Mutating a minibinder against the ribonuclease P protein

The target is the protein component of ribonuclease P from Gammaproteobacteria, part of the enzyme that trims precursor tRNAs. The site spans a helix with exposed phenylalanines, the strands beside it, and a rim rich in arginine and lysine.

Target sequence: MAGATAEAQGFPRTARLTQSRDFRAVFADARRHGDRHFTILVGHGCGETARLGLAVSKRAAPRSVDRSRLKRLIRERFRHHLTRLPVVDVVVMVRPIARQCDNPTLIRSLDKLWQRISGPCESS

Starting binder, 88 residues: NPPPGPGGMSPAELVPFMRAFIPEGERKKILEEAKKMSKDEIVKLVKKILEEYADKENQKKIVEVIVEDLKSYPSKEGILKVLALMAQ

Structure prediction before any mutation:
């Protein structure tokens, strides 16, 4: 684990949705997961790992510092689950109430959602 | 669902994406103004508004997808349905 490449230690570019067609593919056939804080759209992936797109809009969090905090939490929890996630493309949307919530609450919310997307706990 | 076209989103499917960007207080105003416009004018209005609330480049790409789907509707009636559902 120590000494992994810089790509393996961070949020690699190959795990990010960057093209309009990637977002279109997710939106066209997404399965929805969500709770009161987040909506996660899950589309069919086409790469080697799960990929993440973020939709933390100015409507959901008008202040840049709040958007940065939310994005960081979402990315961190996504990375934590990445090896267990199927090869899917996901878009995370933030509901406005999330900006008012503390980090532990949001972490619990994201972890439950990521676990649902990974599928039943069959000790996969 | 009578769709706009292959791979396009229905009005109900577009609503969550529209609401992600457009504040609640602006939604009815946009609907009422759009009723007076042509399809092309509505698409331009919605594009401008969505881009105002997009934070970064990847959100602008999401806006592009929304706008392309709205353009694919055969008439403004489909777009007005999206706006009406969004404003509820």
């Amino acid at each position: 684990m120590a000494g992994a490449t810089a790509e393996a230690q961070g949020f690699p570019r190959t795990a990010r949705l960057t093209q309009s067609r990637d977002f279109r593919a997710v939106f066209a056939d997404a399965r929805r997961h969500g709770d009161r804080h987040f909506t996660i759209l899950v589309g069919h992936g086409c790469g080697e790992t799960a990929r993440l797109g973020l939709a933390v809009s100015k409507r959901a969090a008008p202040r840049s510092v709040d958007r940065s905090r939310l994005k960081r939490l979402i990315r961190e929890r996504f990375r934590h689950h990445l090896t267990r996630l199927p090869v899917v493309d996901v878009v995370v949307m933030v509901r406005p109430i999330a900006r008012q919530c503390d980090n532990p609450t949001l972490i619990r919310s994201l972890d439950k959602l990521w676990q649902r997307i990974s599928g039943p706990c069959e000790s996969s | 669902n009578p769709p706009p076209g292959p791979g396009g989103m229905s009005p109900a499917e577009l609503v969550p994406f529209m609401r992600a960007f457009i504040p609640e207080g602006e939604r009815k105003k946009i609907l009422e103004e759009a009723k007076k416009m042509s399809k092309d004018e509505i698409v331009k209005l919605v594009k401008k508004i969505l881009e105002e609330y997009a934070d970064k480049e990847n959100q602008k790409k999401i806006v592009e997808v929304i706008v392309e789907d709205l353009k694919s509707y055969p008439s403004k009636e489909g777009i007005l349905k999206v706006l009406a559902l969004m404003a509820q």

Every structure and binding outcome here comes from computation, with no experiment behind it. Each variant is made from the best design so far, the incumbent, and compared with it. Mutated residues always belong to the binder.

The first variant changes Glu13 to Thr in helix 1, where the glutamate has no steady contact with the target. It is predicted to bind far more strongly and becomes the incumbent. The threonine settles against target Phe27, and the backbone of binder Ala12 gains a hydrogen bond to target Arg32, although a salt bridge to target Arg24 goes. A small, uncharged side chain probably suits the aromatic ring better than a carboxylate.

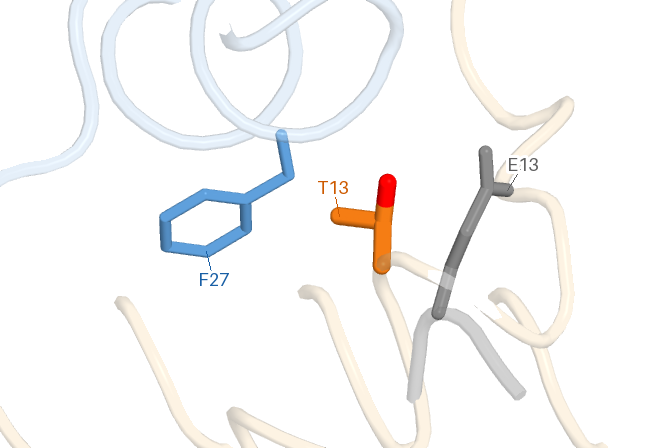
Glu13 to Thr beside target Phe27, with the old side chain gray, the new one orange and the target blue. Throughout, dashed lines are the polar contacts of just the one model drawn; the text goes by what most predictions agree on, which may be fewer bonds.

Next come Pro16 to Leu in helix 1, and Asn58 to Asp and Gln59 to Asp in helix 4. The proline grazes target Arg32 and Met93. The asparagine and glutamine hydrogen-bond to the target backbone at Leu54 and Val56, respectively. With these mutations, the binder is modelled to hold the target far more firmly, and all are kept. Leu16 rests against Arg32 and Met93, both backbone bonds survive, and Asp58 nestles against target Phe23 and Leu54. Fuller packing and negative charge near a basic surface may both help, but their shares cannot be separated.

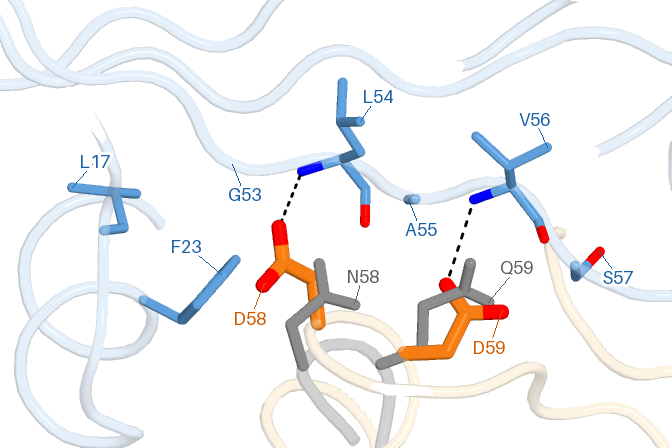
Gln59 to Asp and Asn58 to Asp, with target Phe23, Leu54, Ala55 and Val56.

Ala12 to Ser alters a helix 1 residue that now has no stable contact. The prediction leaves the binder about as potent as the incumbent, which stays. The serine hydrogen-bonds to target Arg32, but binder Leu16 loses its contact with that arginine, so this may be an even trade.

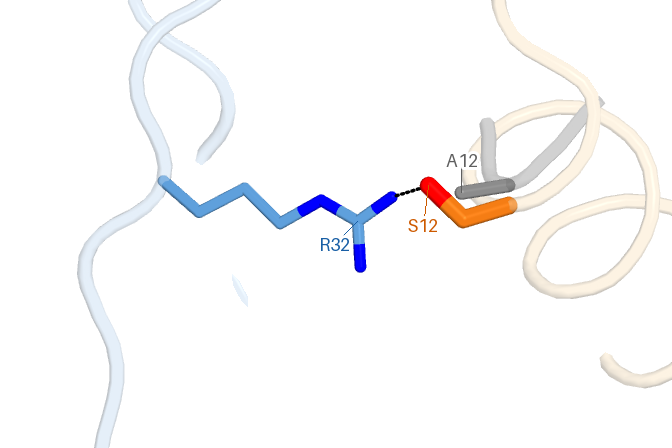
Ala12 to Ser, with target Arg32.

Tyr53 to Leu in helix 3 is paired with Lys61 to Ala in helix 4. The tyrosine lies against target Lys58 and Arg59, the lysine along target Thr18, Gln19 and Phe23. This variant is computed to be a far weaker binder and is dropped. Leu53 keeps only a backbone hydrogen bond to Lys58, Ala61 reaches only Phe23, and binder Asp58 loses its bond to target Leu54. Lost packing at either position could be responsible.

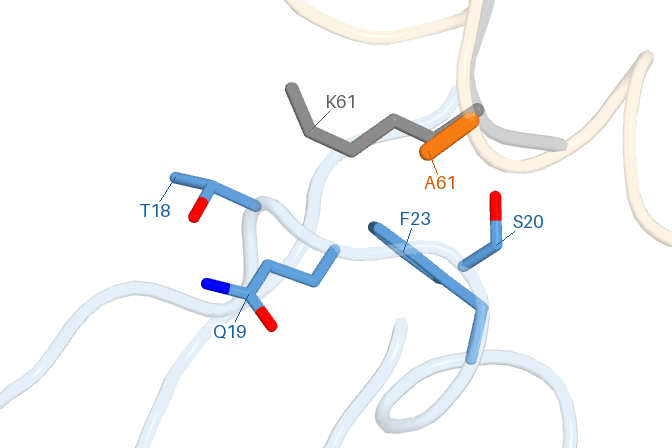
Lys61 to Ala, with target Thr18, Gln19, Ser20 and Phe23.

Gly8 to Ala and Pro23 to Arg change loop residues that skim target Ala28 and Arg59, respectively. Against the incumbent, they are predicted to leave binding essentially unchanged, and neither is kept. The new arginine leans on Arg59, where like charges may cancel any benefit of closer contact.

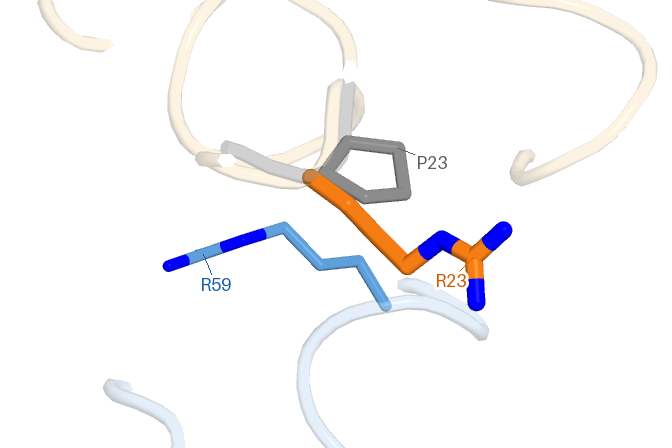
Pro23 to Arg, with target Arg59.

Met9 to Ala shortens a loop residue resting on target Phe27, while Asp59 to Phe replaces the hydrogen-bond partner of target Val56. The computed effect is strongly unfavorable, and the incumbent stands. Ala9 still meets Phe27. Phe59 covers target Ala55, Val56 and Ser57, but its ring cannot make the hydrogen bond, and contacts with target Lys58 and Arg59 are lost. This exposed backbone probably prefers a polar partner, though the missing methionine may matter too.

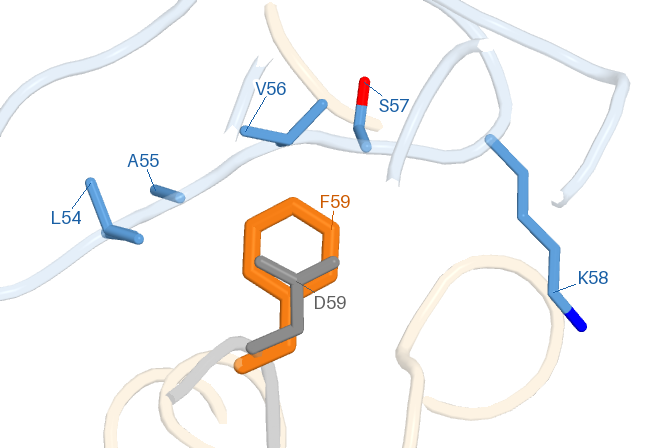
Asp59 to Phe, with the target stretch from Leu54 to Lys58.

Ala20 to Val and Phe21 to Gly, in helix 1, come with Asp58 to Trp. The alanine and phenylalanine both engage target Ser57, and the aspartate bonds to the backbone of target Leu54. The variant is expected to bind far less strongly and is set aside. Val20 loses the backbone hydrogen bond to Ser57, Gly21 makes no lasting contact, and Trp58 lies against target Ala55 and Ser57 without the Leu54 bond. Such changes in size plausibly upset the fit, but no single one can be blamed.

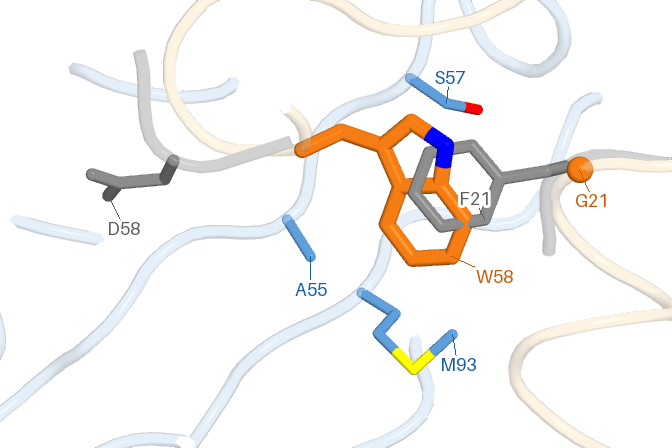
Asp58 to Trp and Phe21 to Gly near target Ala55, Ser57 and Met93, with the old binder laid onto the new pose.

Phe17 to Leu, in helix 1, is combined with Lys61 to Leu. The phenylalanine sits among target Phe27, Leu41, Val91 and Met93, and the lysine runs past target Thr18, Gln19 and Phe23. With both leucines, the binder is predicted to hold the target more firmly, and this becomes the incumbent. Leu17 retains Phe27 and Met93, Leu61 covers target Gln19, Ser20 and Phe23, and binder Glu24 gains a salt bridge to target Arg59. Unlike alanine, leucine at position 61 removes a positive charge while preserving bulk, which may help, although the two mutations are not tested apart.

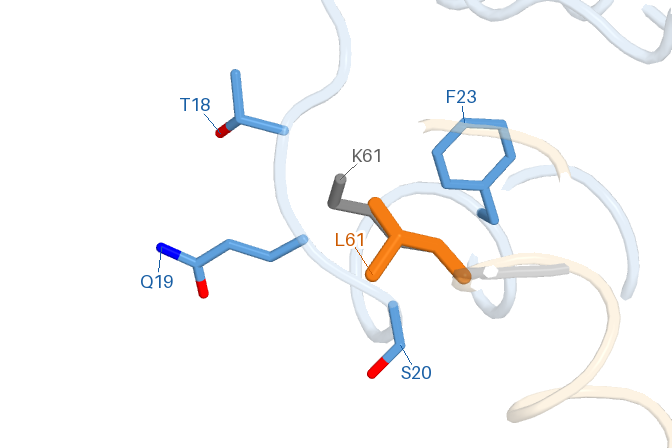
Lys61 to Leu, with target Thr18, Gln19, Ser20 and Phe23.

Glu57 to Gln and Glu68 to Gln neutralize a loop residue that pairs with target Arg16 and Arg75, and a helix 4 residue that brushes target Arg24. In the model the binder remains about equally potent, so the incumbent stays. Gln57 gives up its salt bridges, suggesting that they add little, perhaps because water competes for the charges.

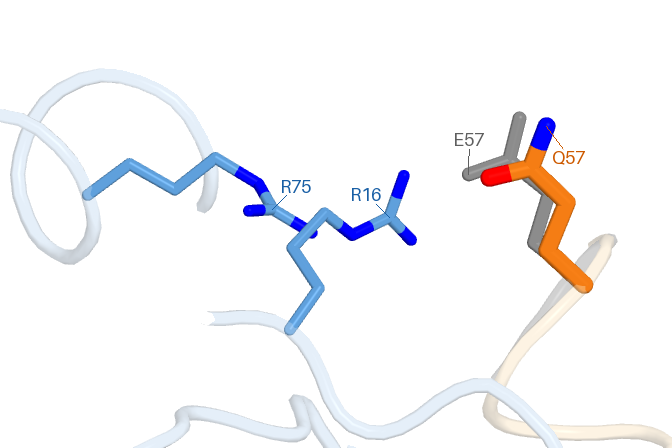
Glu57 to Gln, with target Arg16 and Arg75.

Glu52 to Tyr changes a helix 3 residue in glancing contact with target Lys58. This variant is much like the incumbent in predicted binding and is not adopted. The tyrosine also hardly reaches Lys58, so the position seems peripheral.

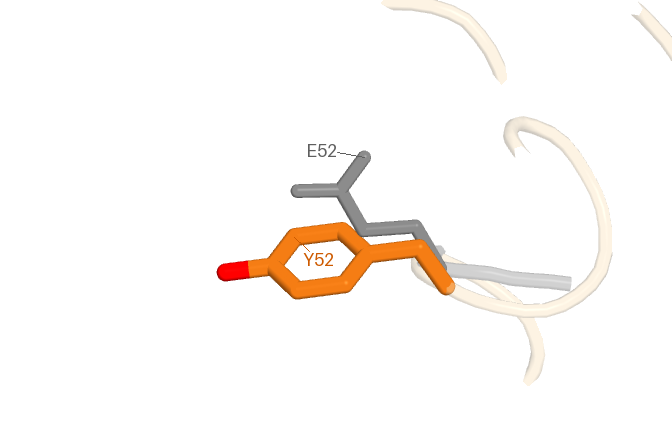
Glu52 to Tyr, with no target residue near enough to draw.

Leu16 to Asn, Ala20 to Arg and Asp55 to Gly arrive together. The leucine contacts target Arg32, Leu41 and Met93, the alanine backbone bonds to target Ser57, and the loop aspartate pairs with target Arg67 and Lys71. Against the incumbent, they are predicted to make a poorer binder and are discarded. Asn16 gives up the hydrophobic packing and Gly55 the salt bridges. Arg20 gains a hydrogen bond to target Thr39 but sits near target Arg95. Either loss, or that repulsion, could contribute.

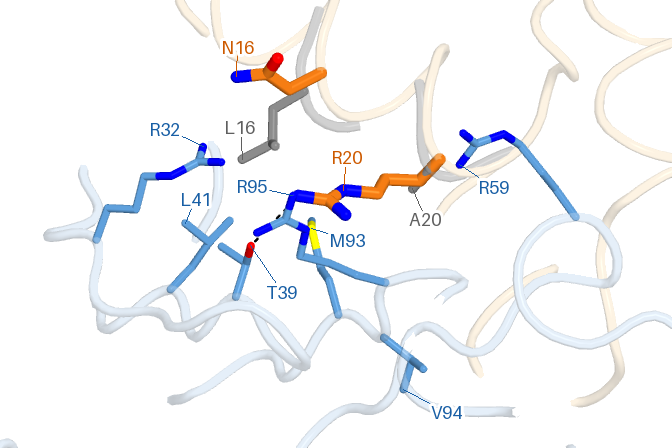
Ala20 to Arg and Leu16 to Asn, with target Arg32, Thr39, Leu41, Met93 and Arg95.

Gly8 to Ile and Glu68 to Met place hydrophobic side chains where the binder lightly meets target Ala28 and Arg24. They have no appreciable computed effect and are not retained. Ile8 rests on Arg24 while Met68 stays at the fringe, where extra nonpolar surface apparently buys little.

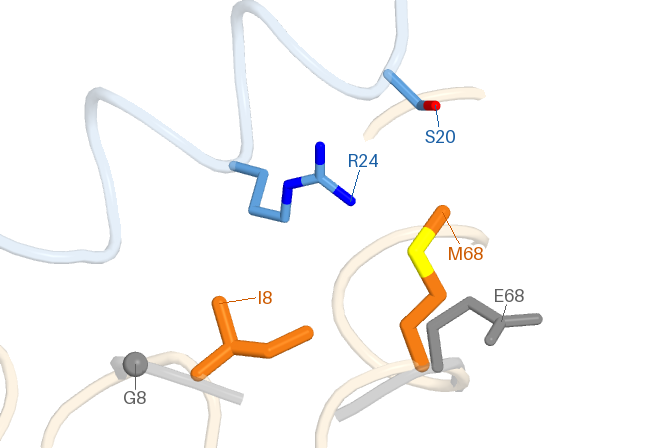
Gly8 to Ile and Glu68 to Met, with target Ser20 and Arg24.

Ala20 to Arg now appears alone, at the residue whose backbone bonds to target Ser57. The variant is predicted to bind far less strongly and is rejected. The bond persists and the arginine reaches target Met93, but its charge lies close to target Arg59, and binder Tyr53 loses its packing against target Lys58. Repulsion and crowding are likely causes. The contacts do not explain why it fares worse alone than in the earlier combination.

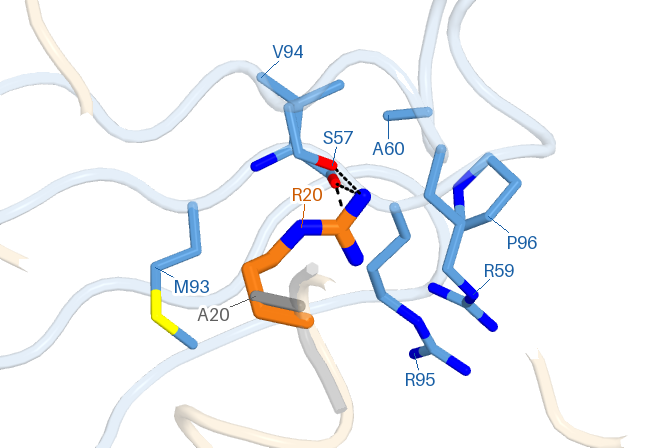
Ala20 to Arg, with target Ser57, Arg59, Met93 and Arg95.

Arg27 to Ala removes a helix 2 charge that sits near target Arg59. With alanine, the binder is modelled to hold the target about as firmly, and the incumbent remains. Ala27 makes no steady contact, and the repulsion it relieves is presumably mild.

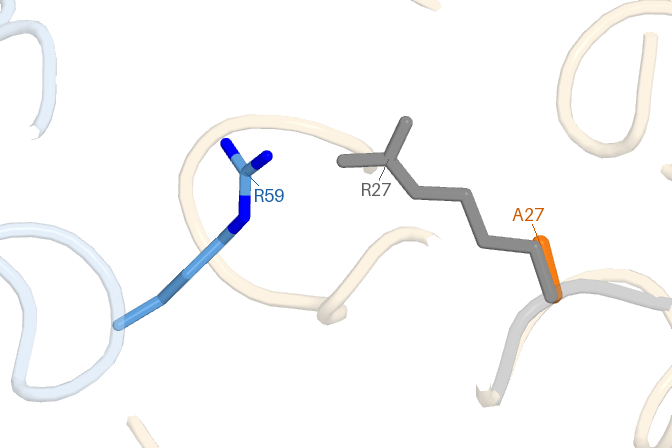
Arg27 to Ala, with target Arg59.

Met9 to Phe and Leu17 to Arg both alter residues lying against target Phe27, with the leucine also meeting target Met93. They are expected to render the binder far less potent and are dropped. Phe9 only grazes Phe27, Arg17 loses Met93, and binder Leu16 comes away from target Leu41 and Met93. A charge in this hydrophobic patch is a plausible cause, though the change at position 9 may share the blame.

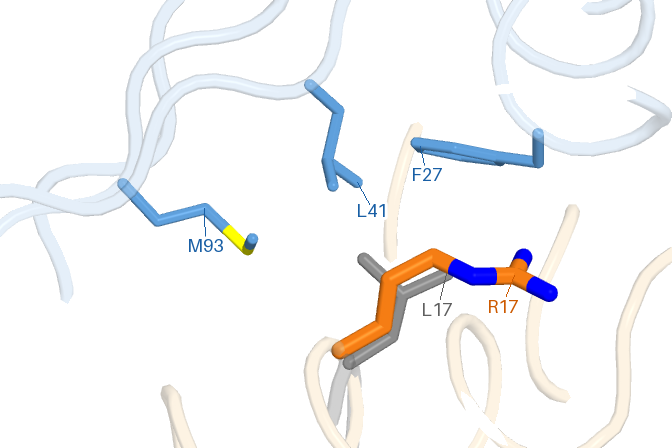
Leu17 to Arg, with target Phe27, Leu41 and Met93.

Glu24 to Arg reverses the helix 2 charge that pairs with target Arg59. This variant is about equal to the incumbent in computed binding and does not replace it. The arginine finds no stable partner, so that salt bridge looks dispensable.

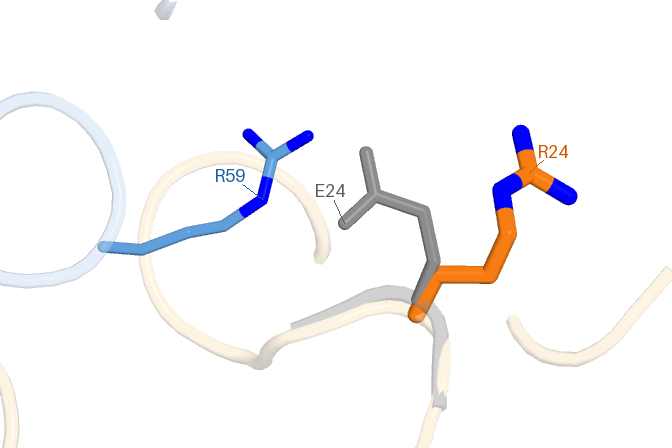
Glu24 to Arg, with target Arg59.

The best design overall carries Glu13 to Thr, Pro16 to Leu, Phe17 to Leu, Asn58 to Asp, Gln59 to Asp and Lys61 to Leu. It is predicted to bind far better than the start, with a confidently modelled interface.

Final sequence: NPPPGPGGMSPATLVLLMRAFIPEGERKKILEEAKKMSKDEIVKLVKKILEEYADKEDDKLIVEVIVEDLKSYPSKEGILKVLALMAQ

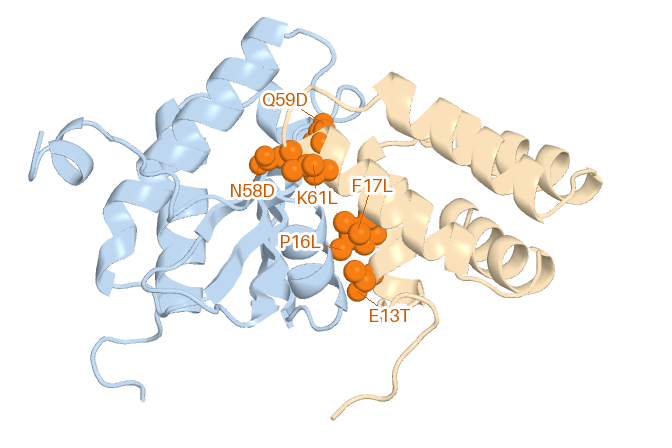
The final complex, with the target pale blue, the binder pale orange and side chains that differ from the start as orange spheres.

The predictions favor a binder that covers target Phe23, Phe27, Leu41 and Met93 with uncharged, mostly aliphatic side chains. Binder Met9, Thr13, Leu16 and Leu17 supply one part of that surface, and Leu61, Ile62 and Val65 the other, though only Thr13 shows its benefit in isolation. Along the target backbone from Leu54 to Arg59, they favor short hydrogen-bonding side chains at binder positions 58 and 59, a small residue at 20, and retention of the aromatics at 21 and 53.

Charge appears to matter selectively. Binder Asp55, facing target Arg67 and Lys71, may be worth keeping, whereas the salt bridges from binder Glu24 and Glu57 can go at little predicted cost. The clearest thing to avoid is arginine at binder position 20. On the weaker evidence of combined mutations, the predictions also disfavor large aromatics at binder positions 58 and 59, polar or charged residues at 16 and 17, and cutting position 9 or 61 back to alanine.